# Side-chain swaps in a minibinder against 3-hydroxyacyl-ACP dehydratase

The target was 3-hydroxyacyl-ACP dehydratase from Bacteroidota.

Target sequence: MKPEEYSILDLIPQRPPFVMIDRLTSCSEKSASGCLFIRESNVLCHSGCLQESGLMECIAQTAAAYTGYHQLSARKEVARGYIGAVKNLVIHSLPPVNTEICSEITVDNELLGYTIITGKIFLNTSMIAECEMRILLEAQKSA

Starting binder sequence: MTDEEKILEFFKEINEIARKRGKDGKDLEVFMRFPPGVKLALKDSPDDGDEAFLKAVEEFKKLLQ

Predicted structure:
Amino acid sequence: MKPEEYSILDLIPQRPPFVMIDRLTSCSEKSASGCLFIRESNVLCHSGCLQESGLMECIAQTAAAYTGYHQLSARKEVARGYIGAVKNLVIHSLPPVNTEICSEITVDNELLGYTIITGKIFLNTSMIAECEMRILLEAQKSA
Amino acid sequence: MTDEEKILEFFKEINEIARKRGKDGKDLEVFMRFPPGVKLALKDSPDDGDEAFLKAVEEFKKLLQ
Repeated sequence: MKPEEYSILDLIPQRPPFVMIDRLTSCSEKSASGCLFIRESNVLCHSGCLQESGLMECIAQTAAAYTGYHQLSARKEVARGYIGAVKNLVIHSLPPVNTEICSEITVDNELLGYTIITGKIFLNTSMIAECEMRILLEAQKSA
Repeated sequence: MTDEEKILEFFKEINEIARKRGKDGKDLEVFMRFPPGVKLALKDSPDDGDEAFLKAVEEFKKLLQ
């Protein structure tokens, strides 16, 4: 099943109003990309722009969707939650509402039960943000 | 305060930290869980080792219990 054929809600544990990725547009063994149209109603917008936390979440949710896609392809359940750390965050600009941003993640390492990724956000062809993330997806606990 | 309101306040705090740190490249550790409920922590320190990160994750998980 192609990445873009999944509803994003099937790939990630985040739920409205905190969803910051509309779709997974590509997914390989070590990379993925997604996109987000920045609606005026997005809860992480302020003063007509998606804020820093929204950019961070777009990268994180792209990584979560990458993991969810591979879990579903392996006939496993998508994780219940996510725990992450952000390092080396650089934000060059905040994208305005009514524009589309694209996210790209590359898996740098998978060690000790967590994933290290490099994430980037593009507005058109300009990179507006980048960071490294360490992501641990939490499995569901039995009741 | 609802879980949504707690998450929004946490994201506002992240915005302020990221804005103040700007382009200096200082690290930001964000620990967050979705759903159910919200347990949030910020850690403003270098994390240079896998063991240190996993220890911090285990400490955060205890707060969720």

All structures and outcomes below were computed, and none was confirmed by experiment.

1. The starting binder, the first incumbent, received three swaps: phenylalanine 11 to asparagine, phenylalanine 34 to tyrosine and aspartate 50 to tryptophan. Phe11, in the first helix, had rested against target Phe18, Leu44, Ser53 and Glu57; loop residue Phe34 had met target Gln14; and Asp50, in the second helix, had hydrogen-bonded to target Tyr114. Once these swaps were made, the predicted interaction was severely undermined. No reliable pose emerged, but loss of the ring at position 11 was one plausible cause.

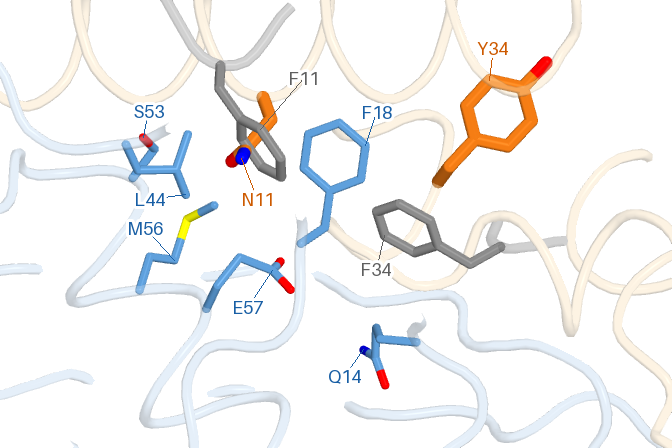
Phenylalanine 34 to tyrosine and phenylalanine 11 to asparagine, overlaid on the earlier pose, with old side chains gray, new ones orange and target residues, including Gln14, Phe18 and Leu44, blue. Here and below, any dashes link polar atoms that lie close in one sampled model; the discussion ignores those that don't recur across predictions.

2. The swaps were arginine 19 to tyrosine and glycine 25 to glutamine. Arg19, in the first helix, had formed a hydrogen bond with target Gln51 and a salt bridge with Glu52, while loop residue Gly25 had grazed target Asn88 and Leu89. With this pair, predicted binding suffered badly. The binder could not be placed with confidence, leaving the cause unresolved.

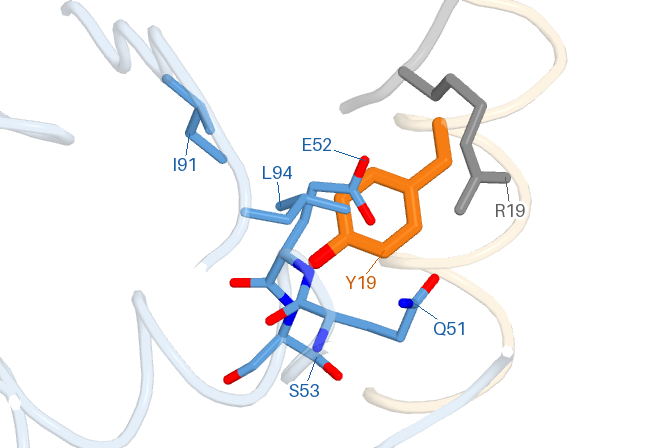
Arginine 19 to tyrosine, overlaid on the earlier pose near target Gln51, Glu52 and Ser53.

3. This variant combined glutamate 4 to methionine, leucine 28 to isoleucine and aspartate 50 to methionine. Glu4, in the first helix, had lain against target Pro17 and Phe18, strand residue Leu28 had brushed target Val86 and Lys87, and Asp50 had bonded to target Tyr114. Judged against the incumbent, the modelled hold was looser. The pose was uncertain, although methionine probably could not replace the hydrogen bond to Tyr114.

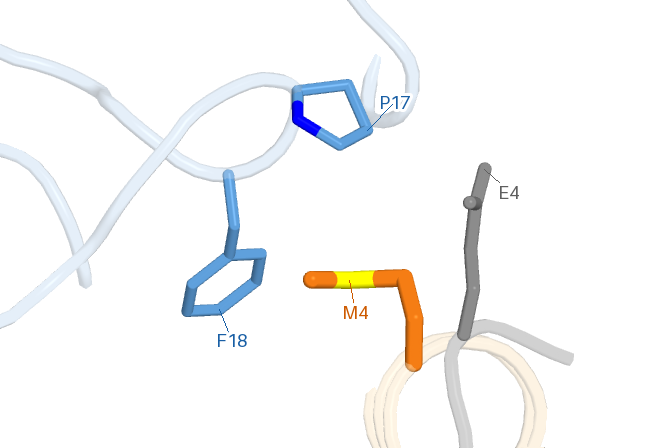
Glutamate 4 to methionine, beside target Pro17 and Phe18.

4. Asparagine 15 to tyrosine accompanied aspartate 50 to asparagine. Asn15, in the first helix, had hydrogen-bonded to the backbone and side chain of target Ser53, and Asp50 to target Tyr114. The variant was expected to bind far less tightly than the incumbent. No dependable pose was found; a bulky ring may have been unable to reproduce the close polar fit of Asn15.

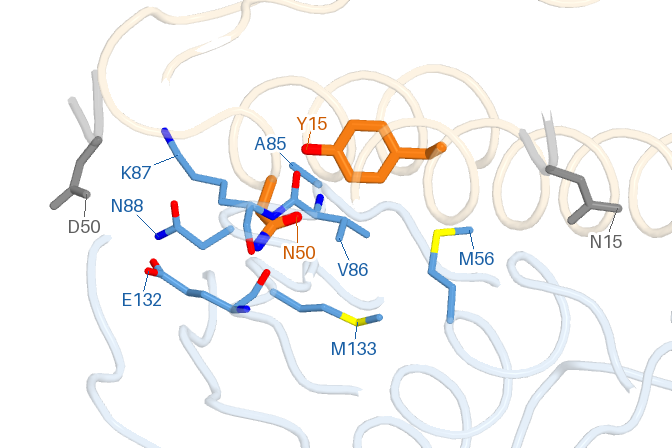
Asparagine 15 to tyrosine and aspartate 50 to asparagine, overlaid on the earlier pose with target Met56, Ala85 and Lys87.

5. Leucine 28 to isoleucine was paired with lysine 61 to asparagine, in the second helix. Leu28 had only skimmed target Val86 and Lys87, and Lys61 target Leu136 and Glu138. In the prediction, this sequence bound with essentially unchanged tightness. Ile28 grazed target Val86 and Leu89, and Asn61 target Ile83, so marginal contacts had apparently been traded for others. The incumbent stayed.

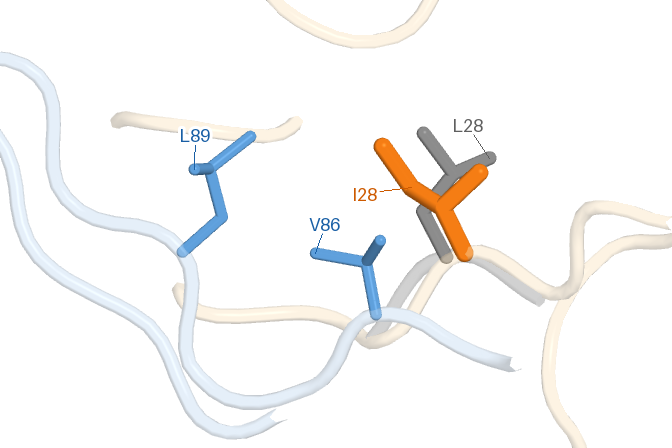
Leucine 28 to isoleucine, with target Val86 and Leu89.

6. The first helix received glutamate 4 to leucine and phenylalanine 11 to leucine. Glu4 had touched target Pro17 and Phe18, and Phe11 the target patch around Phe18 and Leu44. For this variant, computed affinity fell relative to the incumbent. Its placement was unreliable, but the result suggested that hydrophobic character alone might not replace a broad, flat ring at position 11.

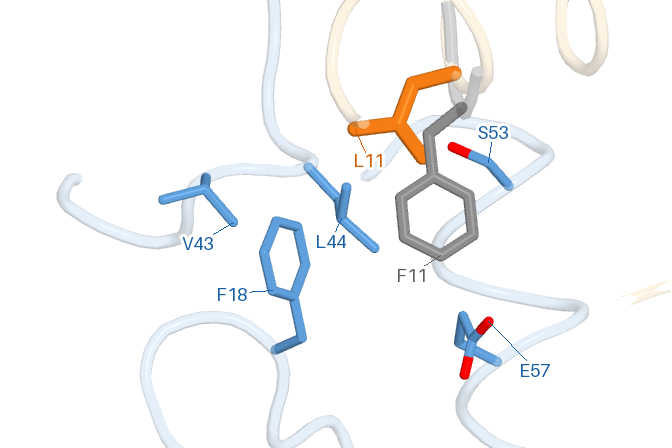
Phenylalanine 11 to leucine, among target Phe18, Val43, Leu44, Ser53 and Glu57.

7. Phenylalanine 11 to lysine came with arginine 33 to methionine. Phe11 had covered target Phe18 and Leu44, while strand residue Arg33 had formed a salt bridge with target Glu138, close to the like charge of target Arg80. Once both swaps were made, the modelled interaction was undermined. No trustworthy pose resulted. Any relief of repulsion may have been outweighed by the lost bridge or by putting a charge against nonpolar side chains.

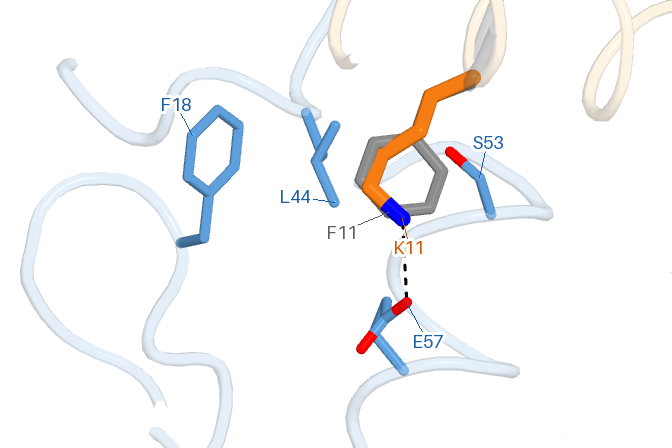
Phenylalanine 11 to lysine, with target Phe18, Leu44, Ser53 and Glu57.

8. The swaps were glycine 25 to valine, glycine 49 to serine and aspartate 50 to glutamate. Gly25 had brushed target Asn88 and Leu89, loop residue Gly49 had lacked a steady partner, and Asp50 had bonded to target Tyr114. With these changes, predicted binding improved greatly. Val25 formed backbone hydrogen bonds with target Asn88 and Leu89 and rested on the latter, Ser49 grazed target Arg134, and Glu50 kept the Tyr114 bond. Binder Lys26 and Val30 gained backbone bonds to target Asn88 and Gly84, respectively, and binder Lys23 reached target Ile91. Valine favors an extended backbone and may have encouraged pairing with the target strand, although no swap was tested alone. All three were carried forward.

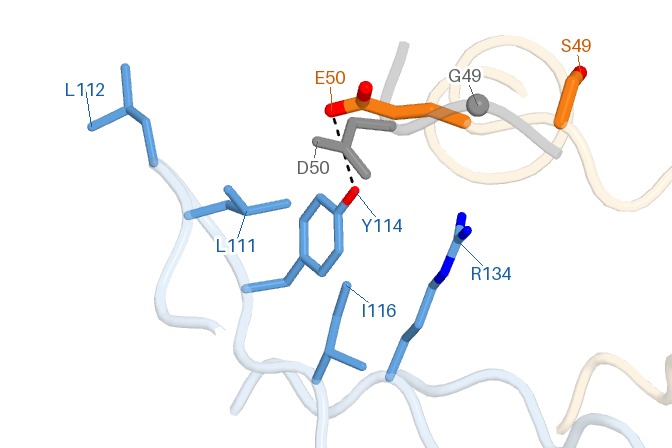
Aspartate 50 to glutamate and glycine 49 to serine, near target Leu111, Tyr114 and Arg134.

9. The loop before the binder's strand received lysine 23 to glycine and aspartate 24 to lysine. Lys23 had leaned on target Ile91 and His92, and Asp24 had scarcely reached target Leu89. Judged against the incumbent, the predicted hold was firmer. Gly23 made a backbone hydrogen bond with target Ile91, and Lys24 lay against target Val90. Glycine's flexibility perhaps let the pairing extend while lysine's long chain covered the valine. Both swaps entered the incumbent.

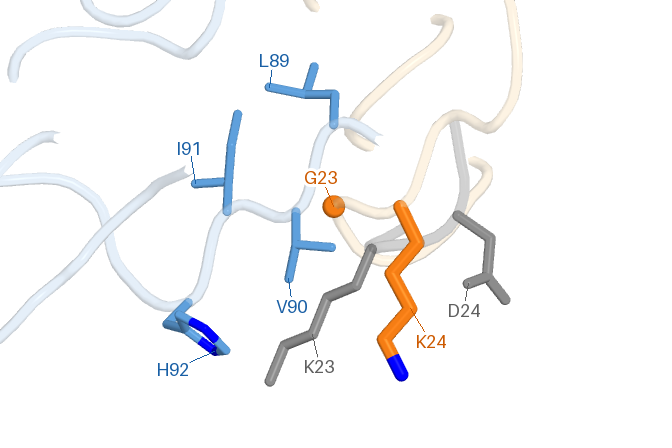
Lysine 23 to glycine and aspartate 24 to lysine, along target Leu89, Val90, Ile91 and His92.

10. Valine 25 to isoleucine joined phenylalanine 34 to isoleucine. Val25 had paired with target Asn88 and Leu89, and Phe34 had touched target Gln14 and Phe18. The variant was expected to bind about as well as the incumbent. Ile25, branched like valine, retained the pairing, while Ile34 met target Pro13 and Gln14 and bonded through its backbone to target Arg80. Binder Leu64 lost target Tyr82, so gains and losses may have balanced. Neither swap was kept.

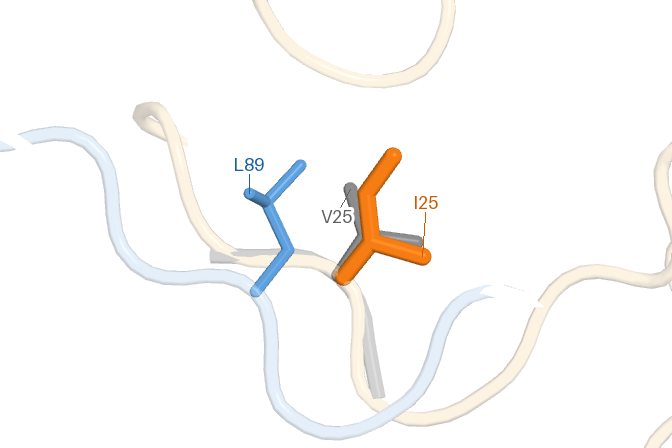
Valine 25 to isoleucine, beside target Leu89.

11. Glutamate 4 to methionine was combined with isoleucine 14 to tryptophan, both in the first helix. Glu4 had contacted target Pro17 and Phe18, and Ile14 target Ser53 and Met56. This sequence bound more loosely in the prediction. Both positions kept their partners, and Trp14 also reached target Ile83 and Val86. Binder Pro35 gained a backbone bond to target Arg80, while binder Leu64 left target Tyr82. The large indole may have disturbed the seating of the helix despite touching more of the target.

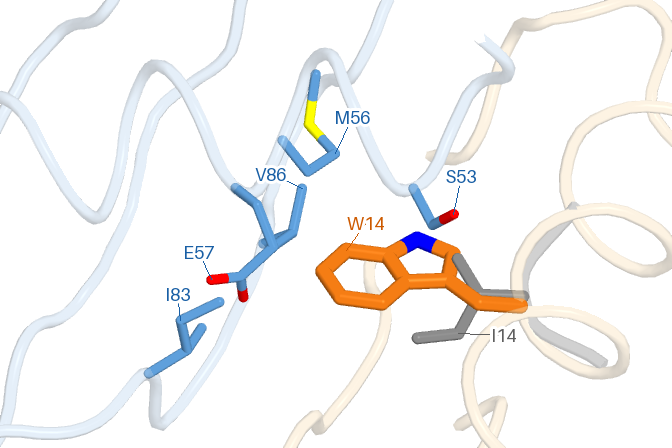
Isoleucine 14 to tryptophan, among target Ser53, Met56, Ile83 and Val86.

12. The swaps were phenylalanine 11 to tyrosine and phenylalanine 31 to valine. Phe11 had occupied the target patch around Phe18, and strand residue Phe31 had covered target Gly84 and Leu136. Computed affinity stayed roughly level with the incumbent's. Tyr11 preserved the ring contacts and added a hydrogen bond to target Glu57, while Val31 met target Ile83. Backbone bonds formed to target Tyr82 and Arg80, but binder Glu50 lost its bond to target Tyr114. The result fitted an aromatic preference at position 11, though neither swap was adopted.

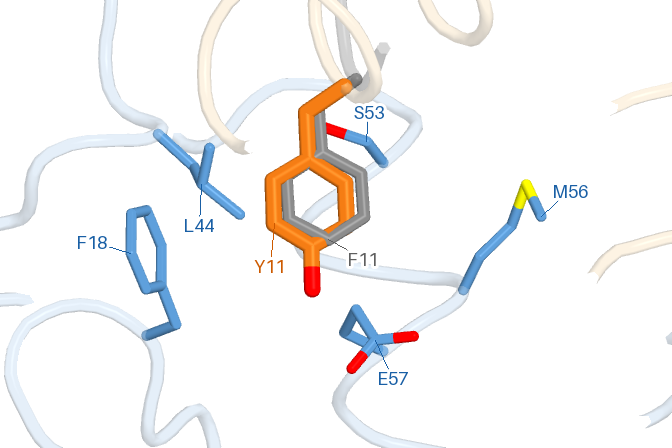
Phenylalanine 11 to tyrosine, with target Phe18, Leu44 and Glu57.

13. Isoleucine 14 to phenylalanine accompanied phenylalanine 31 to asparagine. Ile14 had sat against target Ser53 and Met56, and Phe31 against target Gly84 and Leu136. Once these swaps were made, the predicted interaction was sharply undermined. Phe14 added contacts with target Glu52 and Leu89, whereas Asn31 only skimmed target Tyr82, Ile83 and Gly84. Excess bulk at position 14, lost nonpolar packing at position 31, or both could have been responsible.

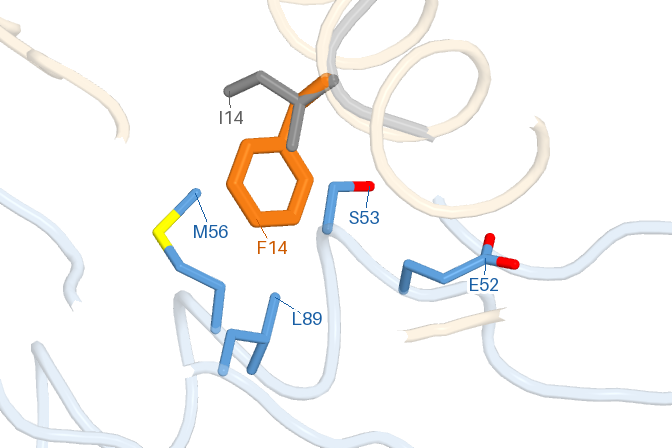
Isoleucine 14 to phenylalanine, among target Glu52, Ser53, Met56 and Leu89.

14. Two loop swaps were made, valine 25 to tyrosine and aspartate 48 to glutamate. Val25 had paired with target Asn88 and Leu89, and the backbone of Asp48 had bonded to target Lys87. With this pair, modelled binding suffered. Tyr25 held on to Leu89 but lost the Asn88 bond, and Glu48 merely brushed Lys87. Either lost bond could have mattered; tyrosine lacks the branching near the backbone shared by valine and isoleucine.

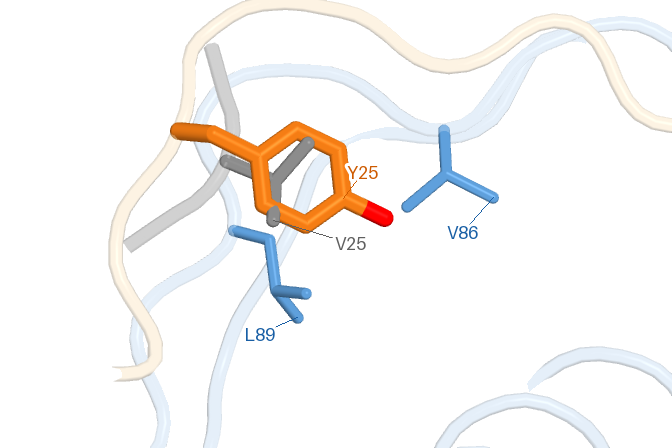
Valine 25 to tyrosine, near target Val86 and Leu89.

15. Valine 25 to isoleucine was tried with valine 57 to tryptophan. Val25 had bonded to target Asn88 and Leu89, and Val57, in the second helix, had touched target Leu136. Judged against the incumbent, the computed hold was neither appreciably firmer nor looser. Ile25 again preserved the pairing, and Trp57 reached target Tyr82 as well as Leu136. There seemed to be room for the ring but little benefit, and the incumbent remained.

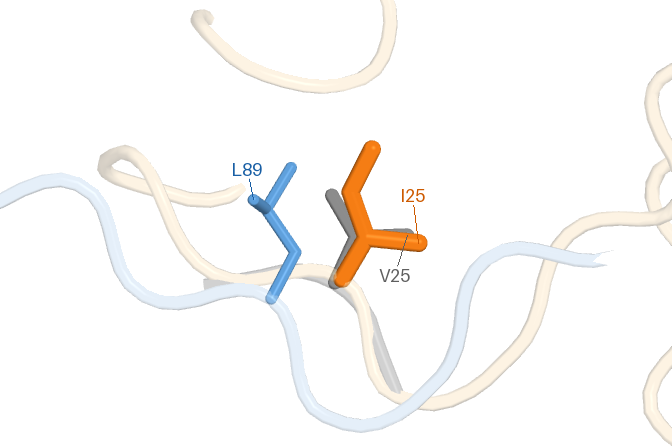
Valine 25 to isoleucine, shown with target Leu89.

16. Leucine 28 to valine came with glutamate 50 to aspartate. Leu28 had paired with the backbone of target Val86, and Glu50 had hydrogen-bonded to target Tyr114. The variant was expected to bind less tightly than the incumbent. Val28 kept its backbone bond, but Asp50 exchanged Tyr114 for a salt bridge with target Arg134. Binder Asp27 lost target Lys87, while other contacts formed with target Ile83 and Glu138. The shorter side chains may have shifted the binder unfavorably, though their effects could not be separated.

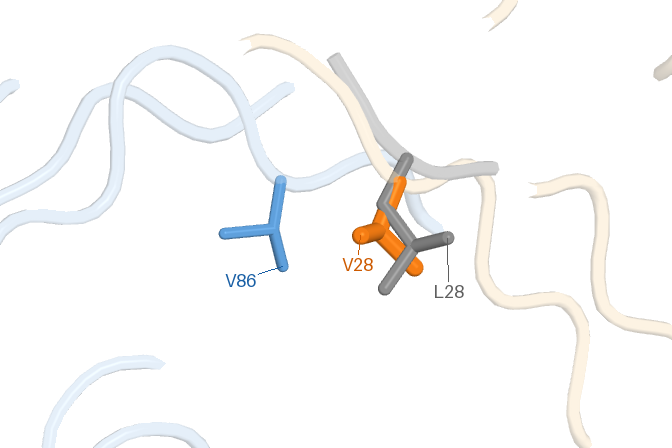
Leucine 28 to valine, beside target Val86.

17. The swaps were arginine 19 to asparagine and aspartate 27 to asparagine. Arg19 had bonded to target Gln51 and formed a salt bridge with Glu52, and strand residue Asp27 had formed another with target Lys87. For this variant, predicted affinity rose. Asn19 only grazed Glu52, and Asn27 hydrogen-bonded to Lys87. Binder Asn15 and Met32 gained bonds to the backbones of target Glu52 and Tyr82, respectively, and binder Phe31 moved from target Gly84 to Ile83, although the second helix lost some packing. Better backbone bonding may have outweighed the lost salt bridges. Both swaps were carried forward.

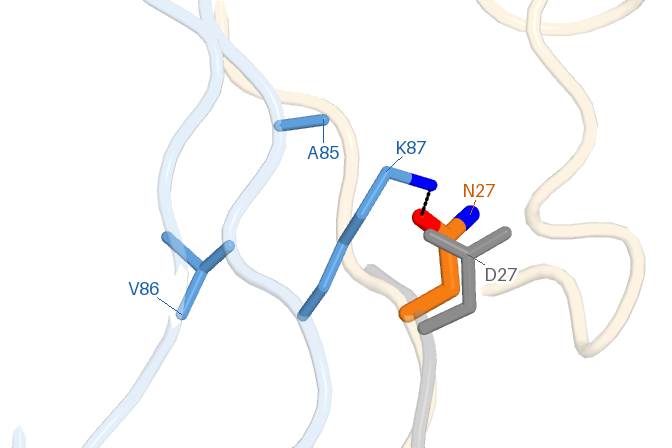
Aspartate 27 to asparagine, alongside target Ala85, Val86 and Lys87.

18. This variant combined leucine 8 to tyrosine, leucine 28 to alanine and phenylalanine 34 to tyrosine. Leu8, in the first helix, had touched target Phe18 and Val43; Leu28 had paired with target Val86; and Phe34 had nestled among target Pro13, Gln14, Gly81 and Tyr82. The sequence was predicted to bind much more loosely. Tyr8 retained only Phe18 and Tyr34 only Gln14. Ala28 kept its backbone bond, but neighboring Asn27 lost target Lys87. Poorly fitting tyrosines and a less well supported strand were both plausible causes.

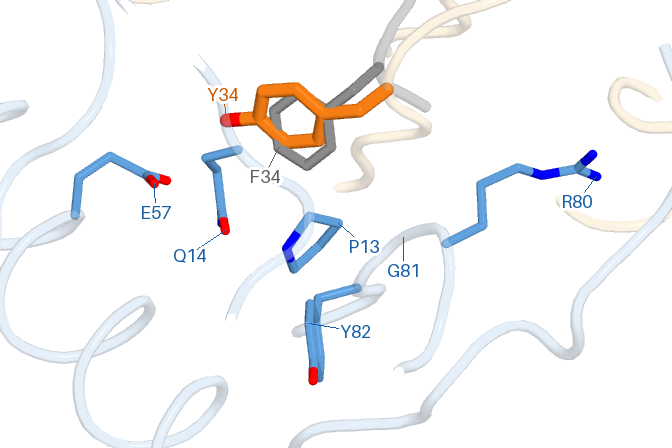
Phenylalanine 34 to tyrosine, among target Pro13, Gln14, Gly81 and Tyr82.

The best design overall was variant 17, predicted to bind far better than the start. It carried Asn19, Gly23, Lys24, Val25, Asn27, Ser49 and Glu50.

Final binder sequence: MTDEEKILEFFKEINEIANKRGGKVKNLEVFMRFPPGVKLALKDSPDDSEEAFLKAVEEFKKLLQ

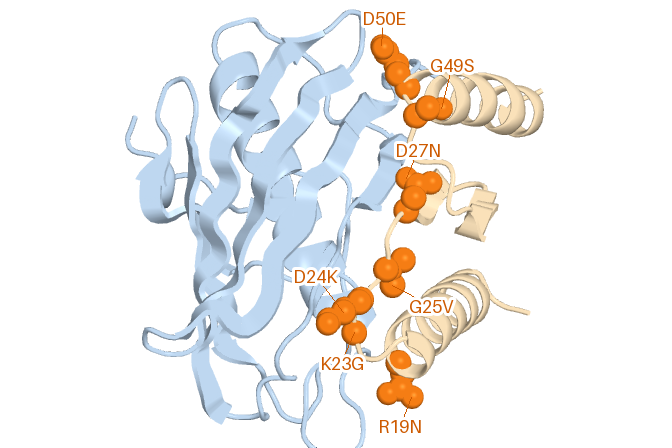
The final complex, with the target pale blue, the binder pale orange and side chains that differ from the start as orange spheres.

The predictions favored a binder whose backbone paired along the target from Tyr82 to Ile91, through binder positions 23, 25, 26, 28, 30 and 32. That arrangement went with glycine at 23, lysine at 24, valine or isoleucine at 25, asparagine at 27 and leucine at 28. In the first helix, they favored an aromatic ring at 11 against target Phe18 and Leu44, aliphatic side chains at 8 and 14, and asparagine at 15 to bond with target Ser53. Elsewhere, they favored a nonpolar residue at 34 near target Pro13 and Gln14, and glutamate at 50 to reach target Tyr114. Salt bridges from binder positions 19 and 27 appeared dispensable.

Because swaps always came in groups, the warnings were less certain. The predictions disfavored variants with a nonaromatic residue at 11, a large ring at 14, a shortened side chain at 28, asparagine at 31, no carboxylate at 50, or tyrosine at 8, 15, 19, 25 or 34.